# Exploring the interface between a minibinder and CheW

The starting design is a 73-residue minibinder that lays two helices against CheW from Caldicellulosiruptor.

Target sequence: MEQYLIFRLADEHYGLNVNNIENIEKLMPITRVPHTKEYVKGVINLRGEIVPVIDLREKIGVEKEDFGEETRILIVNWKSEFKVGLIIDEVLDVVYLSKEDFDQATRDRNEFKFSIAKYNGLLINIINLEDVLFEKTEEV

Starting design: MSKEEREKYLKKLKGEIKDYVDFFLDIMGIKAEDVTEKDFEFLLELIAFKFGLTEEDEIEVAREAFEEVLASR

Modelled complex:
């Protein structure tokens, strides 16, 4: 049984293991960096630390809402070493999920494959952090 | 700090910076071929800020690390 942050991207529900999450921030100024992928918004100065920021909505390919009062930046740690900010539309809840809550099937969205959990009658797309942070396609 | 301790520190620092630069370029989707001289200097400043580098030898190590990562791609 592990804790998951449940959040919204457009009209869909997503979950990320809390062990990957350092903090949840409100929007702050983002400095653009040249020659990045479109879904990369730039870097933020998070209390003296430079953190890359990805628009998770653009990365996964869901409808992009305008920034609003509920918009957040999830600060995640990859390998307990590197921080990345993920823009999301709204934080909904923190819940415990056990293996019984997970479906054996997965859900595809574009090139992404999500495990599915059921919580309070909702279907939650469970994110594997590495899958959304990096390009999965090998290039020649 | 002794000369030997300084050299060990700088070697360790270089390795850490190379790991971060690899990560940063991958996350940001920056191709080595697209990095101009001006982009390089801008990114080097971000790296120096991230690691709190203030000494000339530290900044030179960061430059070397960045150059080596770009060359490997």
């Amino acid at each position: 049984m592990e804790q998951y942050l449940i959040f919204r991207l457009a009209d869909e529900h997503y979950g990320l293991n809390v062990n990957n999450i350092e903090n949840i921030e409100k929007l702050m100024p983002i400095t653009r960096v040249p020659h990045t992928k479109e879904y990369v918004k730039g870097v933020i100065n998070l209390r003296g630390e430079i953190v890359p920021v990805i628009d998770l909505r653009e990365k996964i390919g869901v409808e992009k809402e305008d920034f609003g009062e509920e918009t957040r930046i999830l600060i995640v740690n990859w390998k307990s070493e590197f921080k990345v900010g993920l823009i999301i539309d709204e934080v909904l809840d923190v819940v415990y999920l056990s293996k019984e809550d997970f479906d054996q099937a997965t859900r595809d969205r574009n090139e992404f494959k999500f495990s599915i959990a059921k919580y309070n009658g909702l279907l939650i797309n469970i994110i594997n952090l590495e899958d959304v942070l990096f390009e999965k396609t090998e290039e020649v | 700090m002794s000369k030997e301790e300084r050299e060990k520190y700088l070697k360790k620092l270089k390795g850490e910076i190379k790991d971060y630069v690899d990560f940063f370029l991958d996350i940001m989707g920056i191709k080595a071929e697209d990095v101009t001289e001006k982009d390089f200097e801008f990114l080097l400043e971000l790296i120096a800020f991230k690691f709190g580098l203030t000494e000339e030898d530290e900044i030179e190590v960061a430059r070397e690390a960045f150059e080596e990562v770009l060359a490997s791609r």

All structures and outcomes here are computed predictions, plausible but untested by experiment.

On the binder's first helix, F23, F24, I27 and M28 cover a hydrophobic surface that includes target P52, W78, F82, V84 and F134. The following loop and the start of the second helix meet the target's V33–T36 loop. Further along, binder F49 rests on target I50, and binder K50 forms a salt bridge with target E49.

Every substitution is in the binder. Each mutant is built on, and compared with, the running best, initially the starting design.

## 1. Y20M + I27V

Q: In the first helix, Y20 touches target F82, and I27 nestles among target P52, I54, V84, L133 and F134. What does Y20M + I27V do?

A: Predicted affinity decreases. M20 keeps its partner, but V27 misses target P52 and L133, and binder F24 leaves target V43. Looser packing may be responsible.

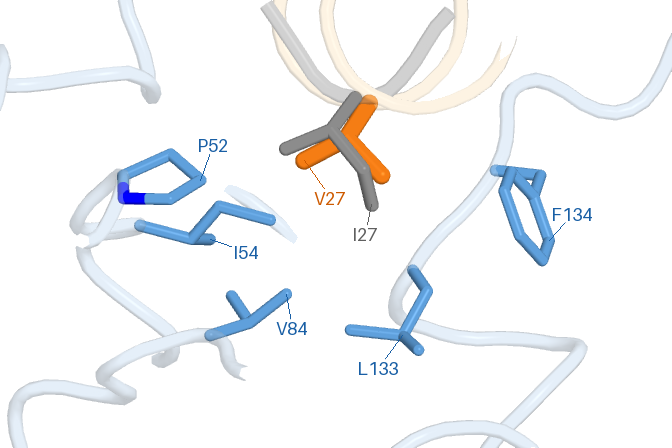
I27V near target P52, I54 and L133, with the old side chain gray, the new one orange and target residues blue. Dashes in these pictures mark polar contacts in a single prediction; the discussion ignores those that don't recur across predictions.

## 2. F23K + M28F

Q: Binder F23 meets target W78, F82, V84 and F134, while M28 tucks between target V33, T36, V40 and P52. How does F23K + M28F fare?

A: Predicted binding is much weaker, with no reliable placement of the binder. A charge among aromatic rings and a rigid ring replacing flexible methionine could each be disruptive.

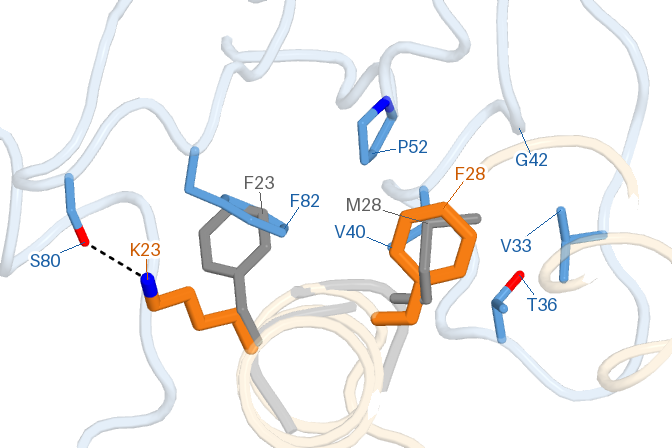
F23K + M28F with target V33, V40, P52 and F82.

## 3. F23W + G29Q

Q: F23W + G29Q enlarges the ring facing target W78 and V84, and replaces a loop glycine that grazes target H35–K37. What follows?

A: A predicted loss. W23 gains target P52 and K83 but loses V84. Q29 touches target K37, whose backbone hydrogen bond to binder M28 disappears, as does the K50 salt bridge. Added bulk may shift the binder.

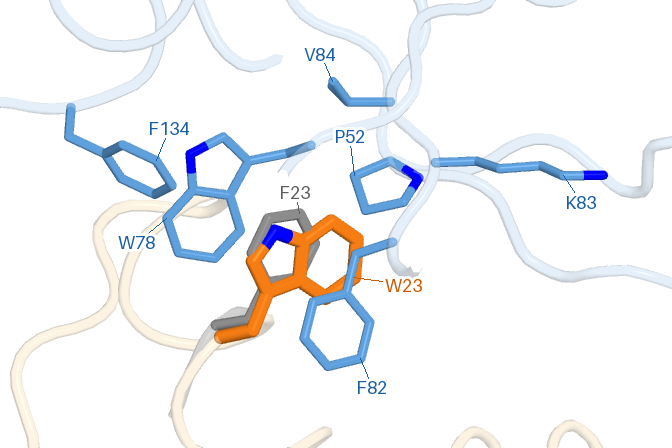
F23W among target W78, F82, V84 and F134.

## 4. I30Y + F49Q

Q: Binder loop residue I30 leans on target T36, and second-helix F49 covers target N45, G48 and I50. What about I30Y + F49Q?

A: The predicted effect is negative. Y30 adds a hydrogen bond to the backbone of target P34, but Q49 retains only target I50, and binder M28 loses its backbone bond. These losses probably outweigh the addition.

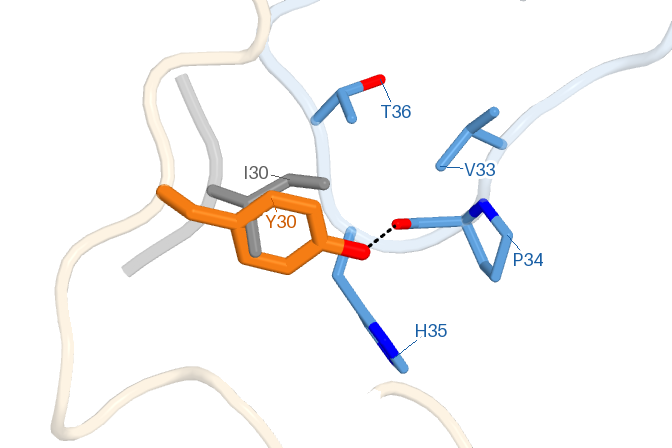
I30Y beside target P34, H35 and T36.

## 5. I30A + L46I

Q: Binder I30 contacts target T36, and L46, in the second helix, contacts target V43. What comes of I30A + L46I?

A: Predicted affinity decreases sharply. A30 only skims target H35, I46 moves to target I50, and binder M28 leaves target P52. Alanine may be too small to support the loop, though either substitution could contribute.

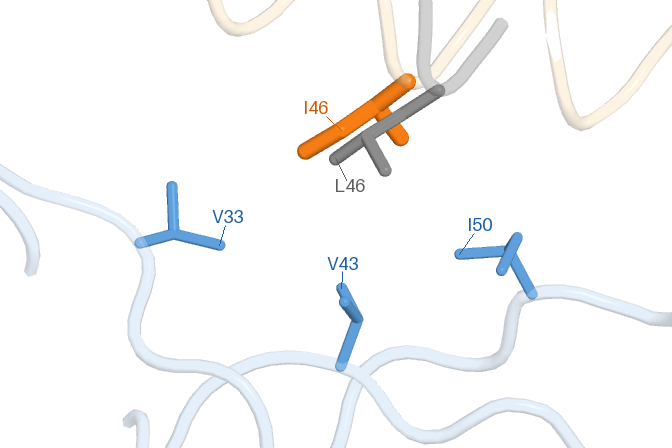
L46I with target V33, V43 and I50.

## 6. Y20N + I30Q

Q: Y20N + I30Q puts amides where the binder touches target F82 and T36. How does the design respond?

A: With a large predicted loss. N20 hardly reaches target F82. Q30 keeps target T36 and bonds to the backbone of target H35, but binder M28 loses some packing. Both sites may prefer more hydrophobic side chains.

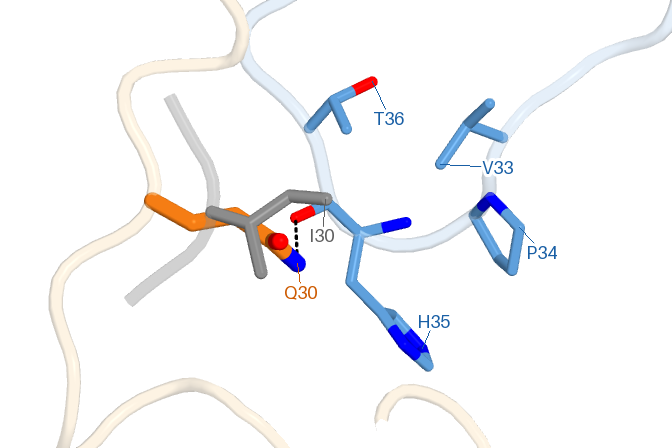
I30Q alongside target H35 and T36.

## 7. I27A + M28F

Q: Binder neighbours I27 and M28 fill hydrophobic sites that meet at target P52. What happens with I27A + M28F?

A: Predicted binding is far weaker, and no dependable bound arrangement emerges. Both mutants containing M28F behave this way, suggesting a poor fit, but alanine could also leave a cavity.

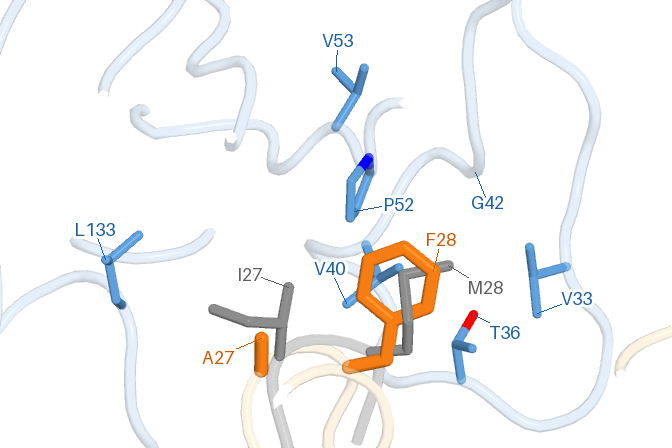
I27A + M28F near target V33, V40, P52 and L133.

## 8. Y20M + K50H

Q: Binder Y20 lies against target F82, and K50, on the second helix, pairs with target E49. What is the effect of Y20M + K50H?

A: Predicted affinity increases greatly, and this becomes the running best. M20 still touches target F82. H50 rests against target E49 and I50 and hydrogen-bonds to the latter's backbone, while binder F24 trades target V43 for I50. A snug histidine may be worth more than a flexible lysine's salt bridge, although K50H is not tested alone.

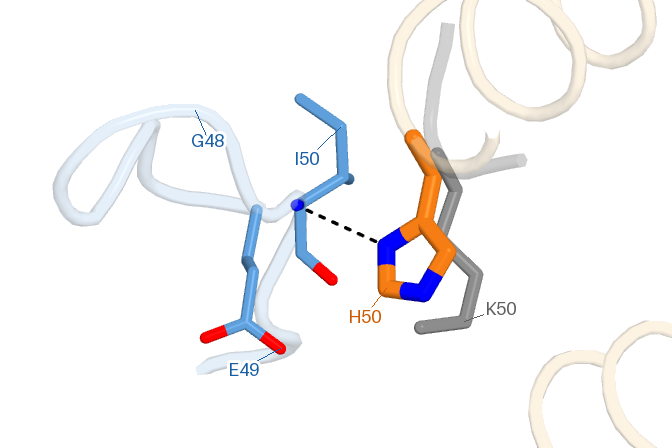
K50H beside target G48, E49 and I50.

## 9. I30S + F42Y

Q: Binder I30 sits on target T36, and second-helix F42 on target V33 and P34. Where does I30S + F42Y lead?

A: To a large predicted loss. S30 bonds to the backbone of target H35, but Y42 merely brushes the target loop. Again, a hydrogen bond from position 30 seems unable to repay lost packing.

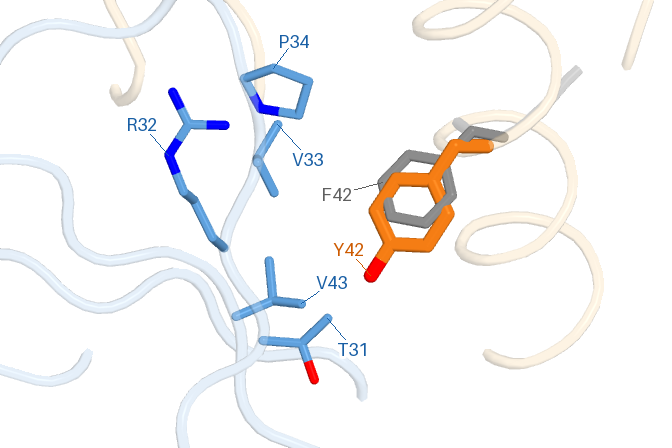
F42Y near target T31, R32, V33 and P34.

## 10. F24W + I27V

Q: In the first helix, F24 now touches target I50 and P52, and I27 also reaches target P52. What does F24W + I27V bring?

A: Predicted binding is stronger, so both substitutions join the running best. W24 keeps the same partners, while V27 holds target I54, V84 and F134 but releases P52 and L133. The larger ring may fill space that valine vacates, which could explain the contrast with mutant 1.

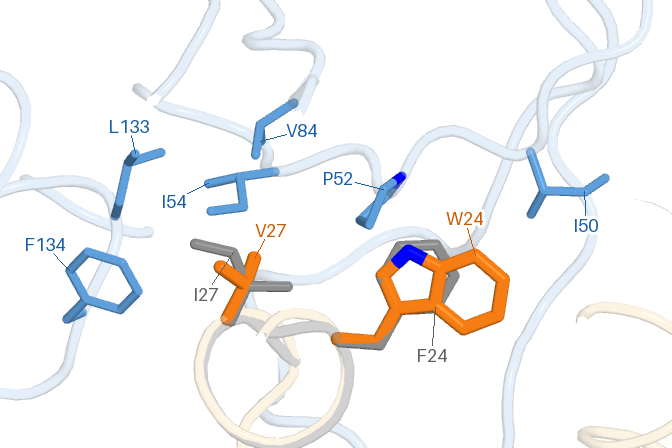
F24W + I27V with target I50, P52, I54 and V84.

## 11. F23M + V27D

Q: Binder F23 and V27 share target V84 and F134. How does F23M + V27D compare?

A: The predicted effect is strongly negative, and the binder's position becomes uncertain. Burying aspartate in a hydrophobic site is probably costly, and losing the ring may add to that.

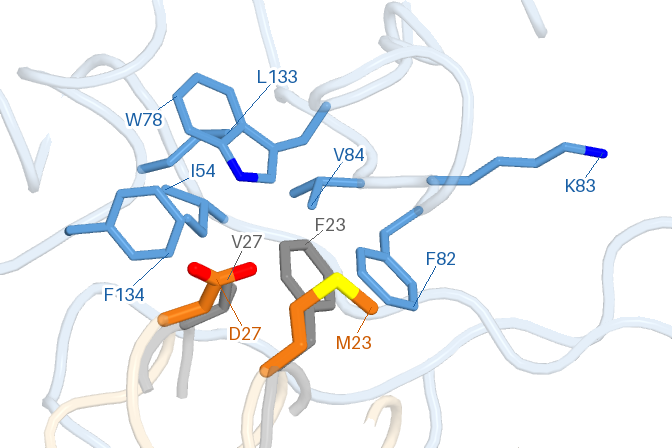
F23M + V27D laid onto the earlier design's pose, near target W78, V84 and F134.

## 12. M28I + D34T

Q: Binder M28 reaches target V33, T36, V40 and P52 and bonds to the backbone of target K37, while loop residue D34 bonds to target H35. What does M28I + D34T change?

A: Predicted affinity decreases steeply. I28 keeps only target T36 and V40, T34 scarcely meets target H35, and both hydrogen bonds vanish. Branched isoleucine may lack methionine's reach.

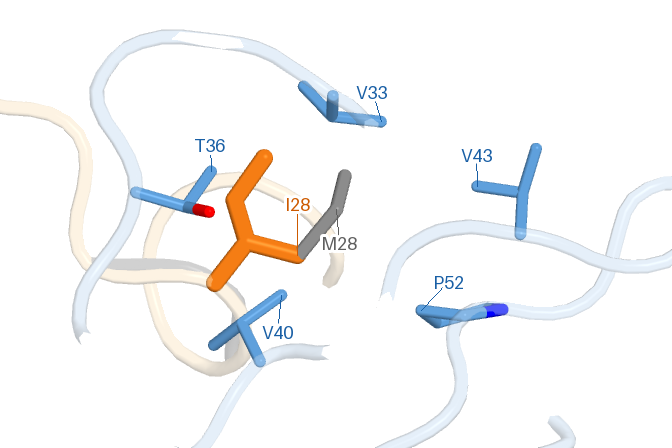
M28I among target V33, T36, V40 and P52.

## 13. F23Y + F49L

Q: Binder F23 sits by target V84 and its aromatic neighbours, and F49 spans target N45, G48 and I50. What results from F23Y + F49L?

A: Weaker predicted binding. Y23 bonds to the backbone of target K83, but both it and binder V27 lose target V84. L49 touches only target I50. Phenylalanine may fit both surfaces better.

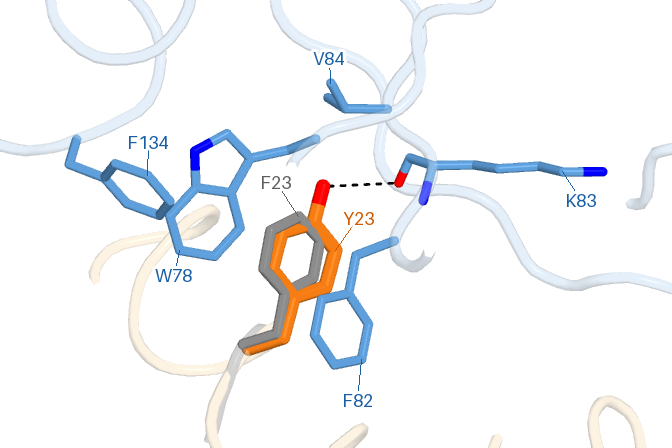
F23Y with target W78, F82, K83 and V84.

## 14. F23L + V27E

Q: Binder F23 faces target W78 and F82, and V27 faces target I54, V84 and F134. What about F23L + V27E?

A: The predicted loss is large, with no trustworthy model of the complex. As in mutant 11, a buried acid and a missing ring are both plausible causes.

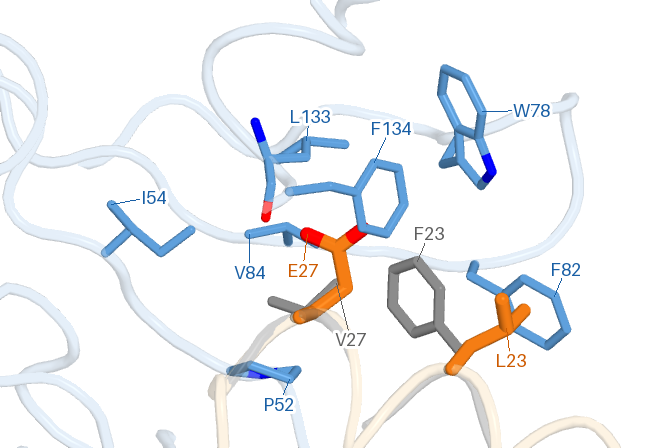
F23L + V27E superimposed on the earlier design's pose, near target I54, W78 and F134.

## 15. G29Q + H50Y

Q: Binder G29 lightly touches target H35 and K37, while H50 contacts target E49 and bonds to target I50. How does G29Q + H50Y turn out?

A: Predicted binding is much weaker. Y50 touches target I50 without the hydrogen bond. Q29 reaches target K37 and E135, but binder M28 loses its backbone bond, as in mutant 3. Glycine may permit a turn that supports this bond.

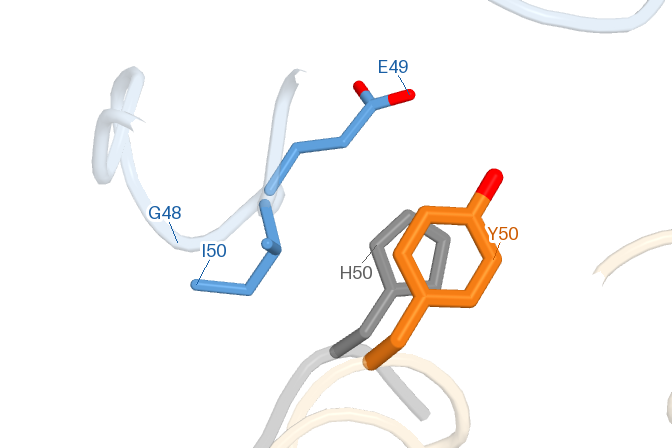
H50Y next to target G48, E49 and I50.

## 16. W24M + T36N

Q: Binder W24 covers target I50 and P52, whereas the binder's own T36, in a loop, makes no lasting contact. What does W24M + T36N do?

A: Predicted affinity decreases. M24 keeps only target P52, and binder N36 remains uninvolved, so lost coverage of target I50 is the likelier cause.

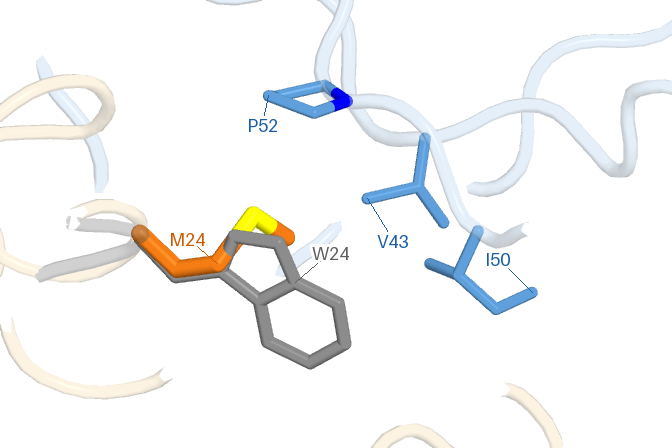
W24M near target V43, I50 and P52.

## What CheW wants from a binder

The overall best is mutant 10, carrying Y20M + F24W + I27V + K50H. It has a confidently modelled interface and a large predicted gain over the start.

Final design: MSKEEREKYLKKLKGEIKDMVDFWLDVMGIKAEDVTEKDFEFLLELIAFHFGLTEEDEIEVAREAFEEVLASR

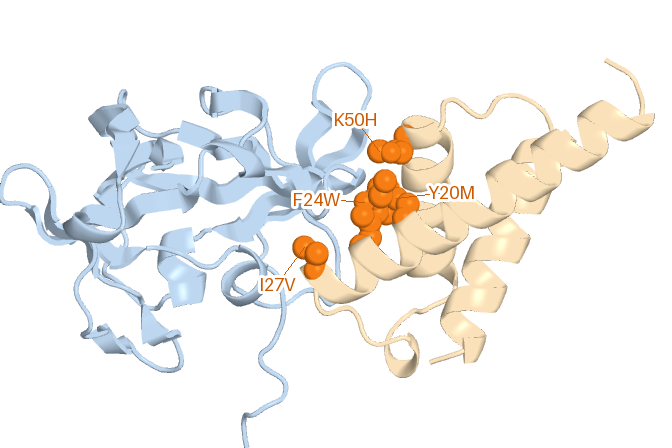
The final complex, with the target pale blue, the binder pale orange and the side chains changed from the start as orange spheres.

The predictions favor a hydrophobic face on the binder's first helix: methionine at 20 against target F82, phenylalanine at 23 in the aromatic cluster, and tryptophan at 24 across target I50 and P52. Position 27 suits an aliphatic side chain, with valine sufficient in the final design, and 28 suits long, flexible methionine.

They also favor keeping binder G29 and I30 in the loop, D34 beside target H35, and phenylalanines at 42 and 49. Histidine at 50 offers both packing and a hydrogen bond to the backbone of target I50.

Because substitutions come in pairs, these individual preferences are inferences. Still, the predictions argue against charges at binder positions 23 and 27, rings or branching at 28, and gaining a hydrogen bond at the expense of hydrophobic packing.